A binder for this site on the bacterial molybdopterin synthase sulfur carrier subunit has to cover a mostly nonpolar patch of strands and loops while accommodating the charged groups at its rim. All structures and outcomes here are computed, with each change in binding reflecting a prediction for that variant rather than a measurement.

Target: MTTATATIRVRLFARYAELVGRAEAAVSVSLPATVDDVVRRLRDEFPGARELPERPLAAVNLRQVKLDTRVKDGDEVALLPPIAGG

Starting design: SRRARLEEARYRIIAVNAQASESPRLAEFGEPIERVYERISQGGDPAEIRREIARLERAVLRARAQ

The two are predicted to dock like this:
Amino acid sequence: MTTATATIRVRLFARYAELVGRAEAAVSVSLPATVDDVVRRLRDEFPGARELPERPLAAVNLRQVKLDTRVKDGDEVALLPPIAGG
Amino acid sequence: SRRARLEEARYRIIAVNAQASESPRLAEFGEPIERVYERISQGGDPAEIRREIARLERAVLRARAQ
């Protein structure tokens, strides 16, 4: 049985970047994987990521996606907080 | 860079669209949001696009608060 691993670049904006302590991170996930798996891995690696909402707004390669969307090696996942005034 | 500014604009309008789509009461924002997507895809002026996004962000927030 062969398990492939993908490295996913995660972009974090505004207070999500503050919570995690960085604007960009890379996480490894075993394929097949979804955006939800990427978020879960992020929470495991960065304690501040546990403060992220359970189901954050997400995009893959600049396209909004649902969290059950599959990812592939080299994808960029962006986590986007709700819009705020200012 | 121009490309980076348009990329940031796309992430911002994605967030506006997601929140406007949460309620049928906000359906009026569909057309102006779509126009922003089009301007970004056509390589429009990032400063003008950014100002329109900021207007939409404020308007959506106000409408949601009602």
């Amino acid at each position: 049985m062969t398990t492939a691993t993908a490295t996913i670049r995660v972009r974090l904006f505004a207070r999500y970047a503050e919570l995690v302590g960085r604007a960009e991170a890379a996480v490894s996930v075993s394929l097949p994987a979804t955006v939800d798996d990427v978020v879960r891995r992020l929470r495991d690696e960065f304690p501040g990521a546990r403060e992220l909402p359970e189901r954050p707004l997400a995009a893959v390669n600049l396209r909004q996606v649902k969290l059950d969307t599959r990812v592939k090696d080299g994808d960029e996942v962006a986590l986007l907080p709700p819009i705020a005034g200012g | 860079s121009r490309r980076a500014r348009l990329e940031e604009a796309r992430y911002r309008i994605i967030a506006v669209n997601a929140q406007a789509s949460e309620s049928p009461r906000l359906a009026e924002f569909g057309e102006p949001i779509e126009r922003v997507y089009e301007r970004i895809s056509q390589g429009g002026d990032p400063a003008e696009i950014r100002r329109e996004i900021a207007r939409l962000e404020r308007a959506v927030l106000r409408a949601r608060a009602q």

The starting minibinder docks through helices 1 and 3. Each candidate makes its changes to the template, the best design so far, and is compared with it.

The first candidate combines E7D, I14F, A15Y and L61R. Binder E7 forms a salt bridge with target R11 and touches L62, while binder I14 rests on target Q64 and L80. Binder A15 grazes target L57, P81 and I83, and binder L61 meets target I83 and A84. With these changes, the binder is predicted to bind worse. No reliable pose emerges. Two new rings may crowd the interface, but no single change can be blamed.

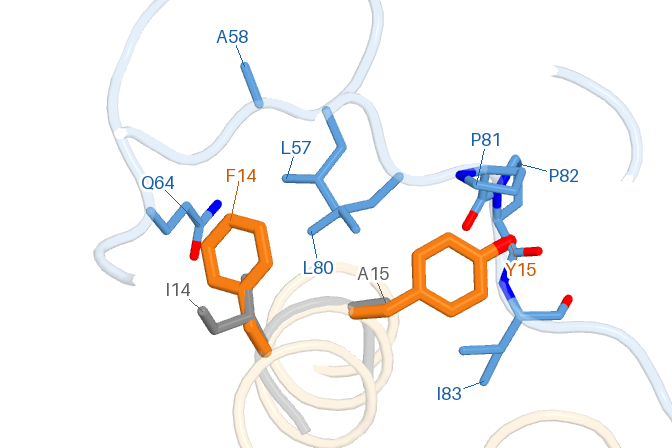
I14F and A15Y overlaid on the template's pose near target L57, Q64, L80 and I83, with old side chains gray, new ones orange and target residues blue. Here and below, any dashes link polar atoms that lie close in one sampled model; only those that persist from model to model count as bonds in the text.

A18L enlarges a helix 1 alanine that sits against target L57. This binder is predicted to underperform the template. Its placement is uncertain, perhaps because leucine needs more room than the spot offers.

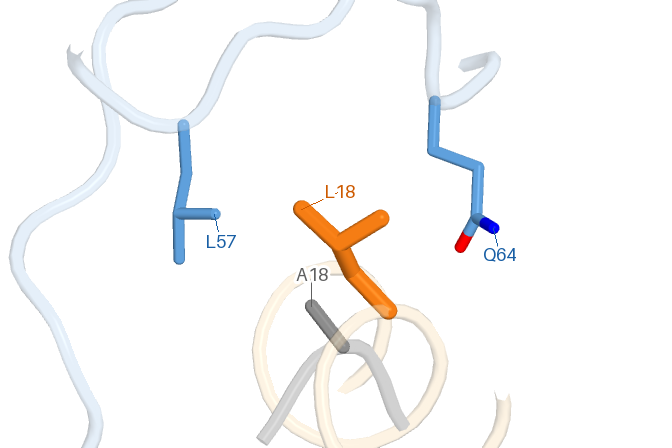
A18L beside target L57 and Q64.

Next come E7Q, I14L, Q19D and E57R. Binder E7 and I14 have the partners described above, Q19 lies on target P82 and I83, and binder E57, in helix 3, also touches target I83. The modelled complex shows impaired binding. With no dependable pose, the effects of altered charge and shape cannot be separated.

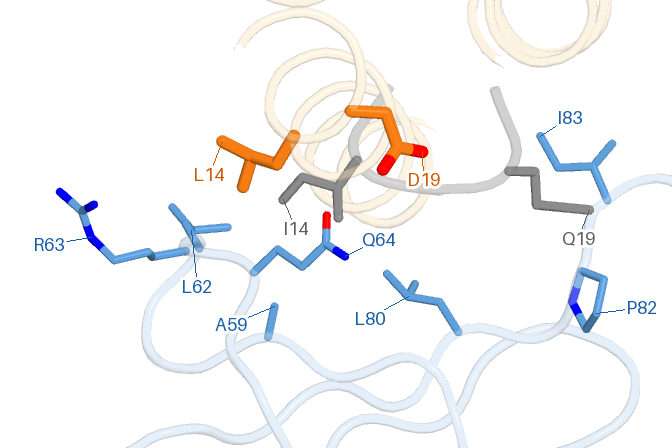
I14L and Q19D with target Q64, L80, P82 and I83.

A15V and Q19E alter the alanine that skims target L57, P81 and I83 and the glutamine lying on target P82 and I83. The binder is expected to bind far better, and becomes the template. V15 nestles against target L57, L80, P82 and I83. E19 keeps the glutamine's contacts and adds a hydrogen bond to the target I83 backbone. Filling a nonpolar gap and anchoring the loop probably outweigh two losses, binder R10's hydrogen bond to the target L62 backbone and binder L61's contact with target A84. Neither change is tested alone.

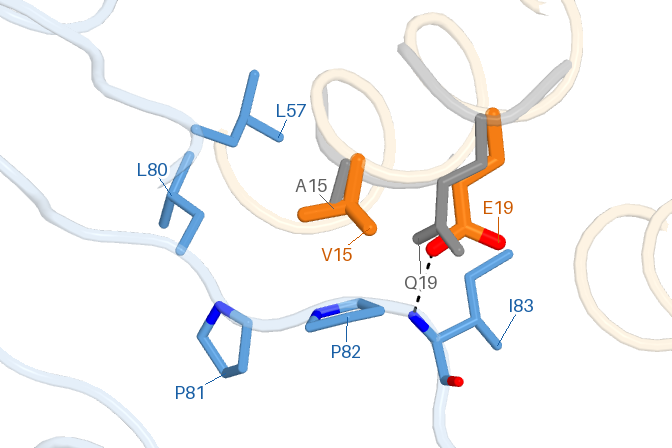
A15V and Q19E with target L57, L80, P82 and I83.

A18P puts proline in place of the alanine facing target L57. In the prediction, this binder falls far short of the template. It finds no convincing pose. Proline lacks a backbone amide hydrogen and may distort helix 1.

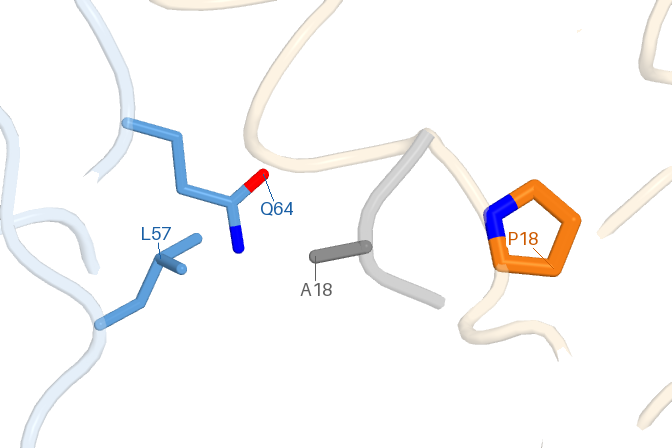
A18P overlaid on the template's pose, near target L57 and Q64.

A18I gives the same L57-facing position a branched side chain. Computed binding is greatly impaired. I18 touches target Q64 instead, and binder V15 also loses target L57. As with leucine, the extra bulk seems not to fit.

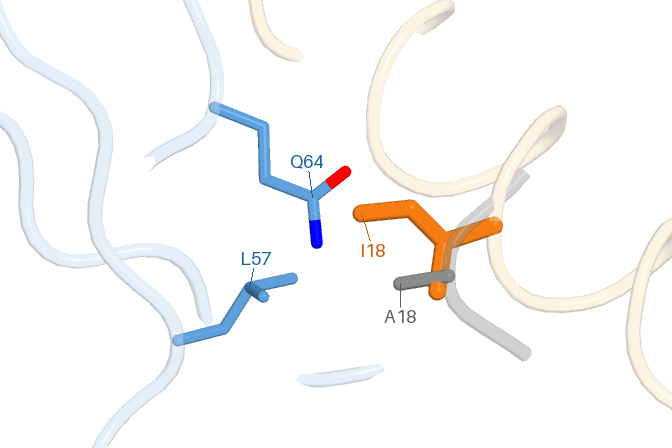
A18I beside target L57 and Q64.

E19I replaces the glutamate that lies along target P82 and I83 and hydrogen bonds to the I83 backbone. The binder is expected to bind much worse. No trustworthy pose results. Isoleucine's side chain cannot accept a hydrogen bond, which suggests that nonpolar contact alone is insufficient here.

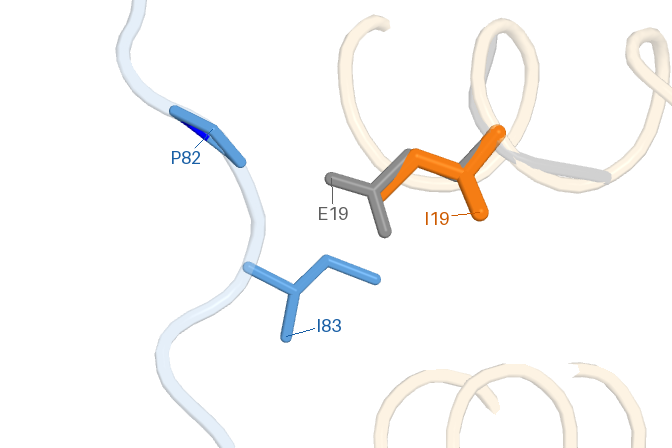
E19I overlaid on the template's pose, near target P82 and I83.

E7D shortens a helix 1 glutamate whose only steady partner in the current template is target L62. This binder is predicted to outbind the template, and replaces it. D7 still touches target L62, so the contacts do not explain the gain.

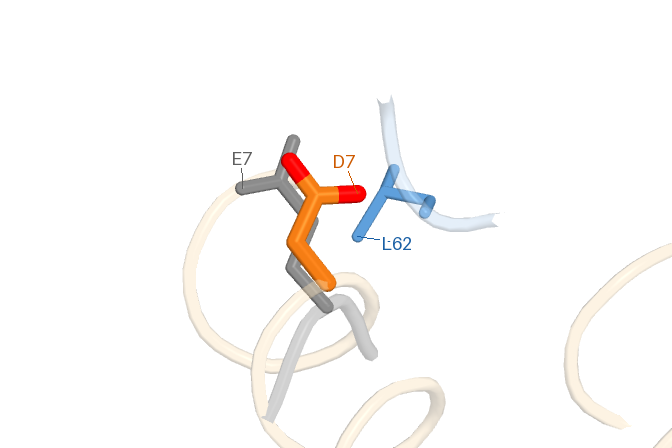
E7D beside target L62.

R10M removes the charge from a helix 1 residue that leans on target L62. The complex shows severely impaired binding in the model. M10 still reaches target L62, but the binder docks differently. Arginine may help set the orientation in a way that this contact does not reveal.

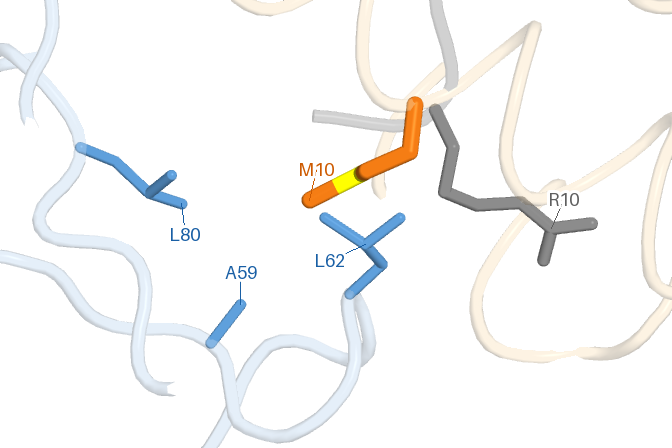
R10M with target A59, L62 and L80.

R10H, V16I, E19N and E57D arrive together. Binder R10 touches target L62, V16 brushes target I83, E19 holds the target's P82–I83 loop, and E57 meets target I83. The binder is predicted to bind far worse. Its pose is unresolved. Losing R10 and E19 may contribute, since replacing either alone is also unfavorable.

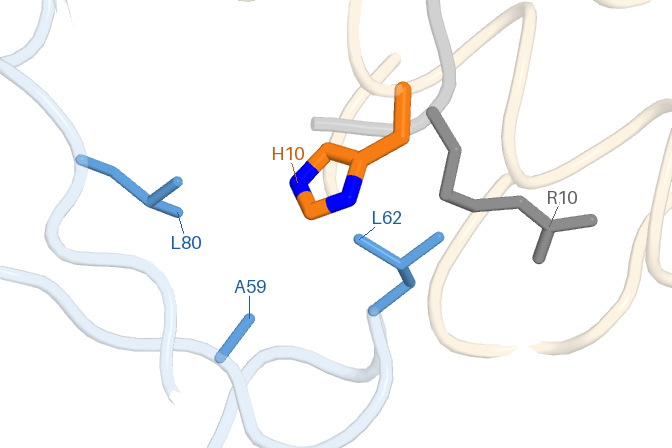
R10H with target A59, L62 and L80.

R10T and L61I change the arginine on target L62 and the helix 3 leucine on target I83. This binder is predicted to trail the template by a wide margin. The pose shifts, with T10 still on target L62 and I61 lacking a steady partner. As with methionine, merely touching L62 appears not to replace arginine, though L61I may share the cost.

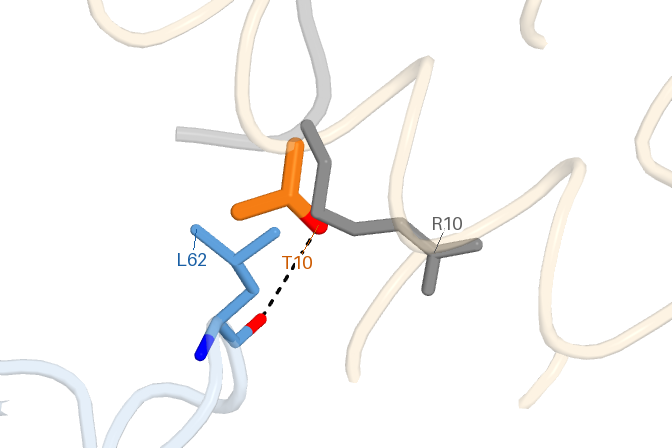
R10T beside target L62.

E8D in helix 1 joins E28R, Y37F and Q42N in helix 2. None of the four original residues touches the target consistently. Modelled binding improves, and all four changes enter the template. D8 forms a salt bridge with target R11, while the helix 2 residues stay out of contact. The shorter acid may hold its carboxylate nearer the arginine, although its contribution is not isolated.

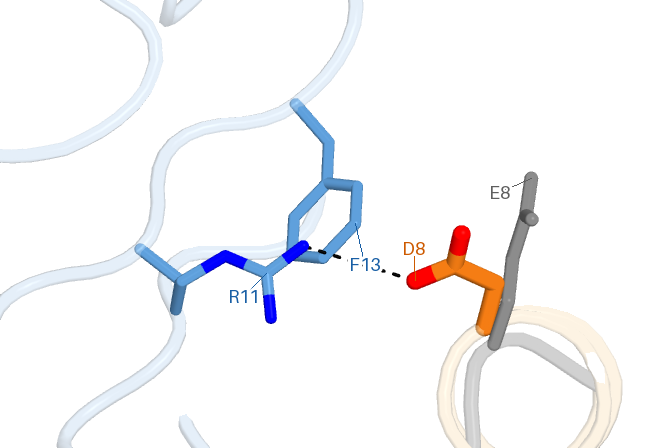
E8D with target R11 and F13.

Y11A and L61M follow. Binder Y11 lies among target F13, A59, L62, A78 and L80 and hydrogen bonds to E76, while binder L61 touches target I83. The binder is expected to bind far worse. No credible pose remains. Removing the ring probably empties the middle of the interface, though L61M is not tested separately.

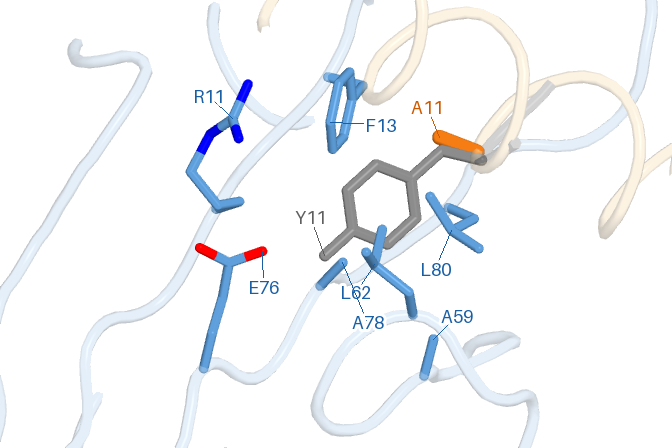
Y11A overlaid on the template's pose, among target F13, A59, L62, E76, A78 and L80.

Another candidate carries R10Q, V15K, E19K and L61Y. Binder R10 meets target L62, V15 now sits on target L57, L80 and P82, E19 holds the target's P82–I83 loop, and L61 touches target I83. Its predicted binding falls far below the template's. There is no settled pose. Lysine would bring charge into a nonpolar hollow at position 15 and remove a hydrogen bond acceptor at 19, and either could contribute.

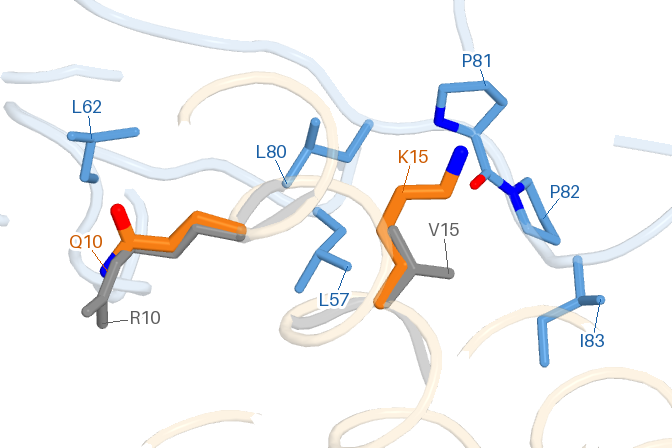
V15K and R10Q overlaid on the template's pose, near target L57, L62, L80 and P82.

Y11F removes only the hydroxyl, the group that links the binder's tyrosine to target E76. Computed binding is sharply impaired. The binder adopts another pose, with F11 against target R11 and F13. The hydrogen bond likely fixes the ring's position on the strands.

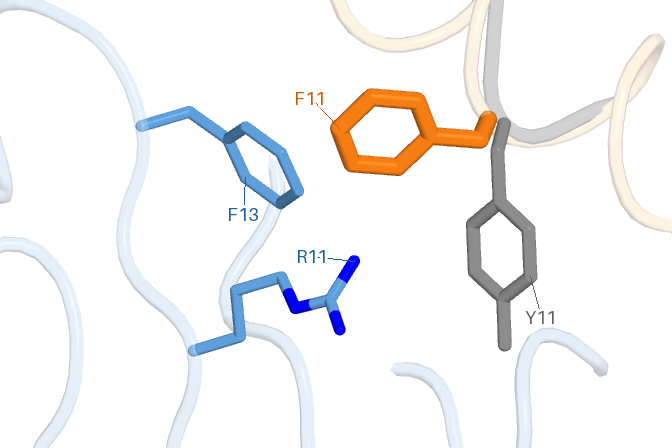
Y11F near target R11 and F13, with the old binder overlaid on the new pose.

D8E, I14V, E19Y and E57Q alter, in order, the salt bridge to target R11, the contact with target Q64 and L80, the hold on target P82 and I83, and a helix 3 contact with target I83. The binder is expected to bind much worse. Docking is indeterminate. Several contacts are disturbed at once, so the cause stays open.

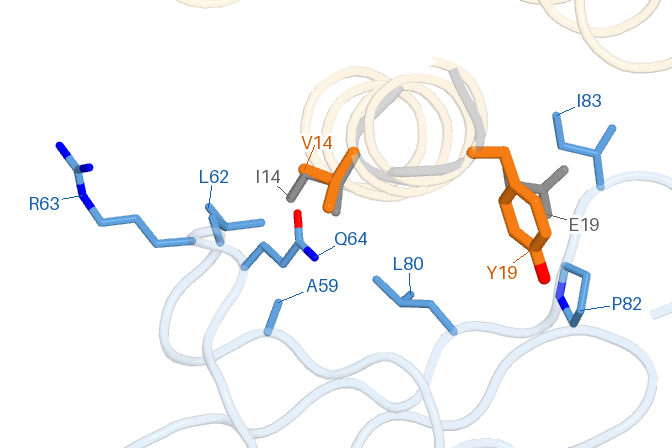
E19Y and I14V overlaid on the template's pose, near target Q64, L80, P82 and I83.

Y11F returns with A18T, E19D and E57A. The original residues touch, respectively, target E76 and the nonpolar patch, target L57, target P82 and I83, and target I83. This binder is predicted to underperform the template heavily. No clear pose forms. Y11F is costly by itself, so the result says little about the other three changes.

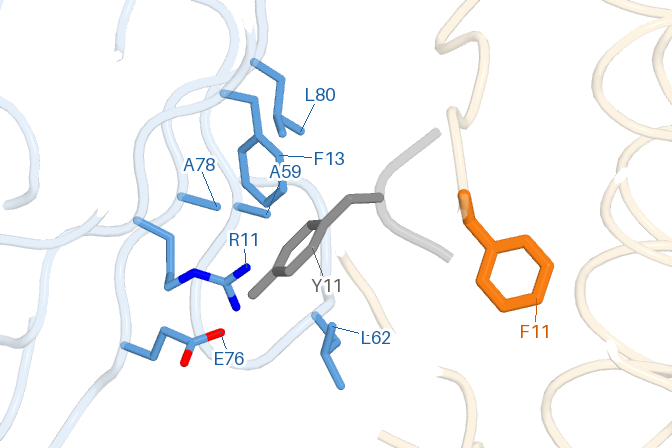
Y11F overlaid on the template's pose, among target F13, A59, L62, E76, A78 and L80.

The best design carries E7D, E8D, A15V, Q19E, E28R, Y37F and Q42N. It is predicted to bind far better than the start, with a confidently modelled interface.

Final design: SRRARLDDARYRIIVVNAEASESPRLARFGEPIERVFERISNGGDPAEIRREIARLERAVLRARAQ

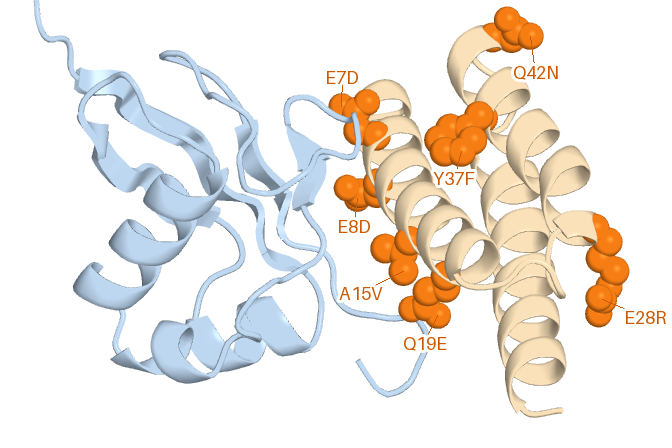
The final complex, with the target pale blue, the binder pale orange and side chains that differ from the start as orange spheres.

For this target, the predictions favor a binder tyrosine at 11, with its ring on the nonpolar patch and its hydroxyl reaching target E76. Along the same helix they favor isoleucine at 14 against target Q64 and L80, compact valine at 15 against target L57, L80 and P82, and alanine at 18. Glutamate at 19 supplies a hydrogen bond to the target I83 backbone, while binder E57, V60 and L61 surround that isoleucine from helix 3. At the other end, aspartate at 7 and arginine at 10 meet target L62, and aspartate at 8 pairs with target R11. The preferences at 8, 14, 15, 57 and 61 rest on grouped changes, and 60 is never varied. The predictions most clearly disfavor bulk or proline at 18, removing the hydroxyl at 11, and putting a nonpolar side chain in place of binder R10 or E19.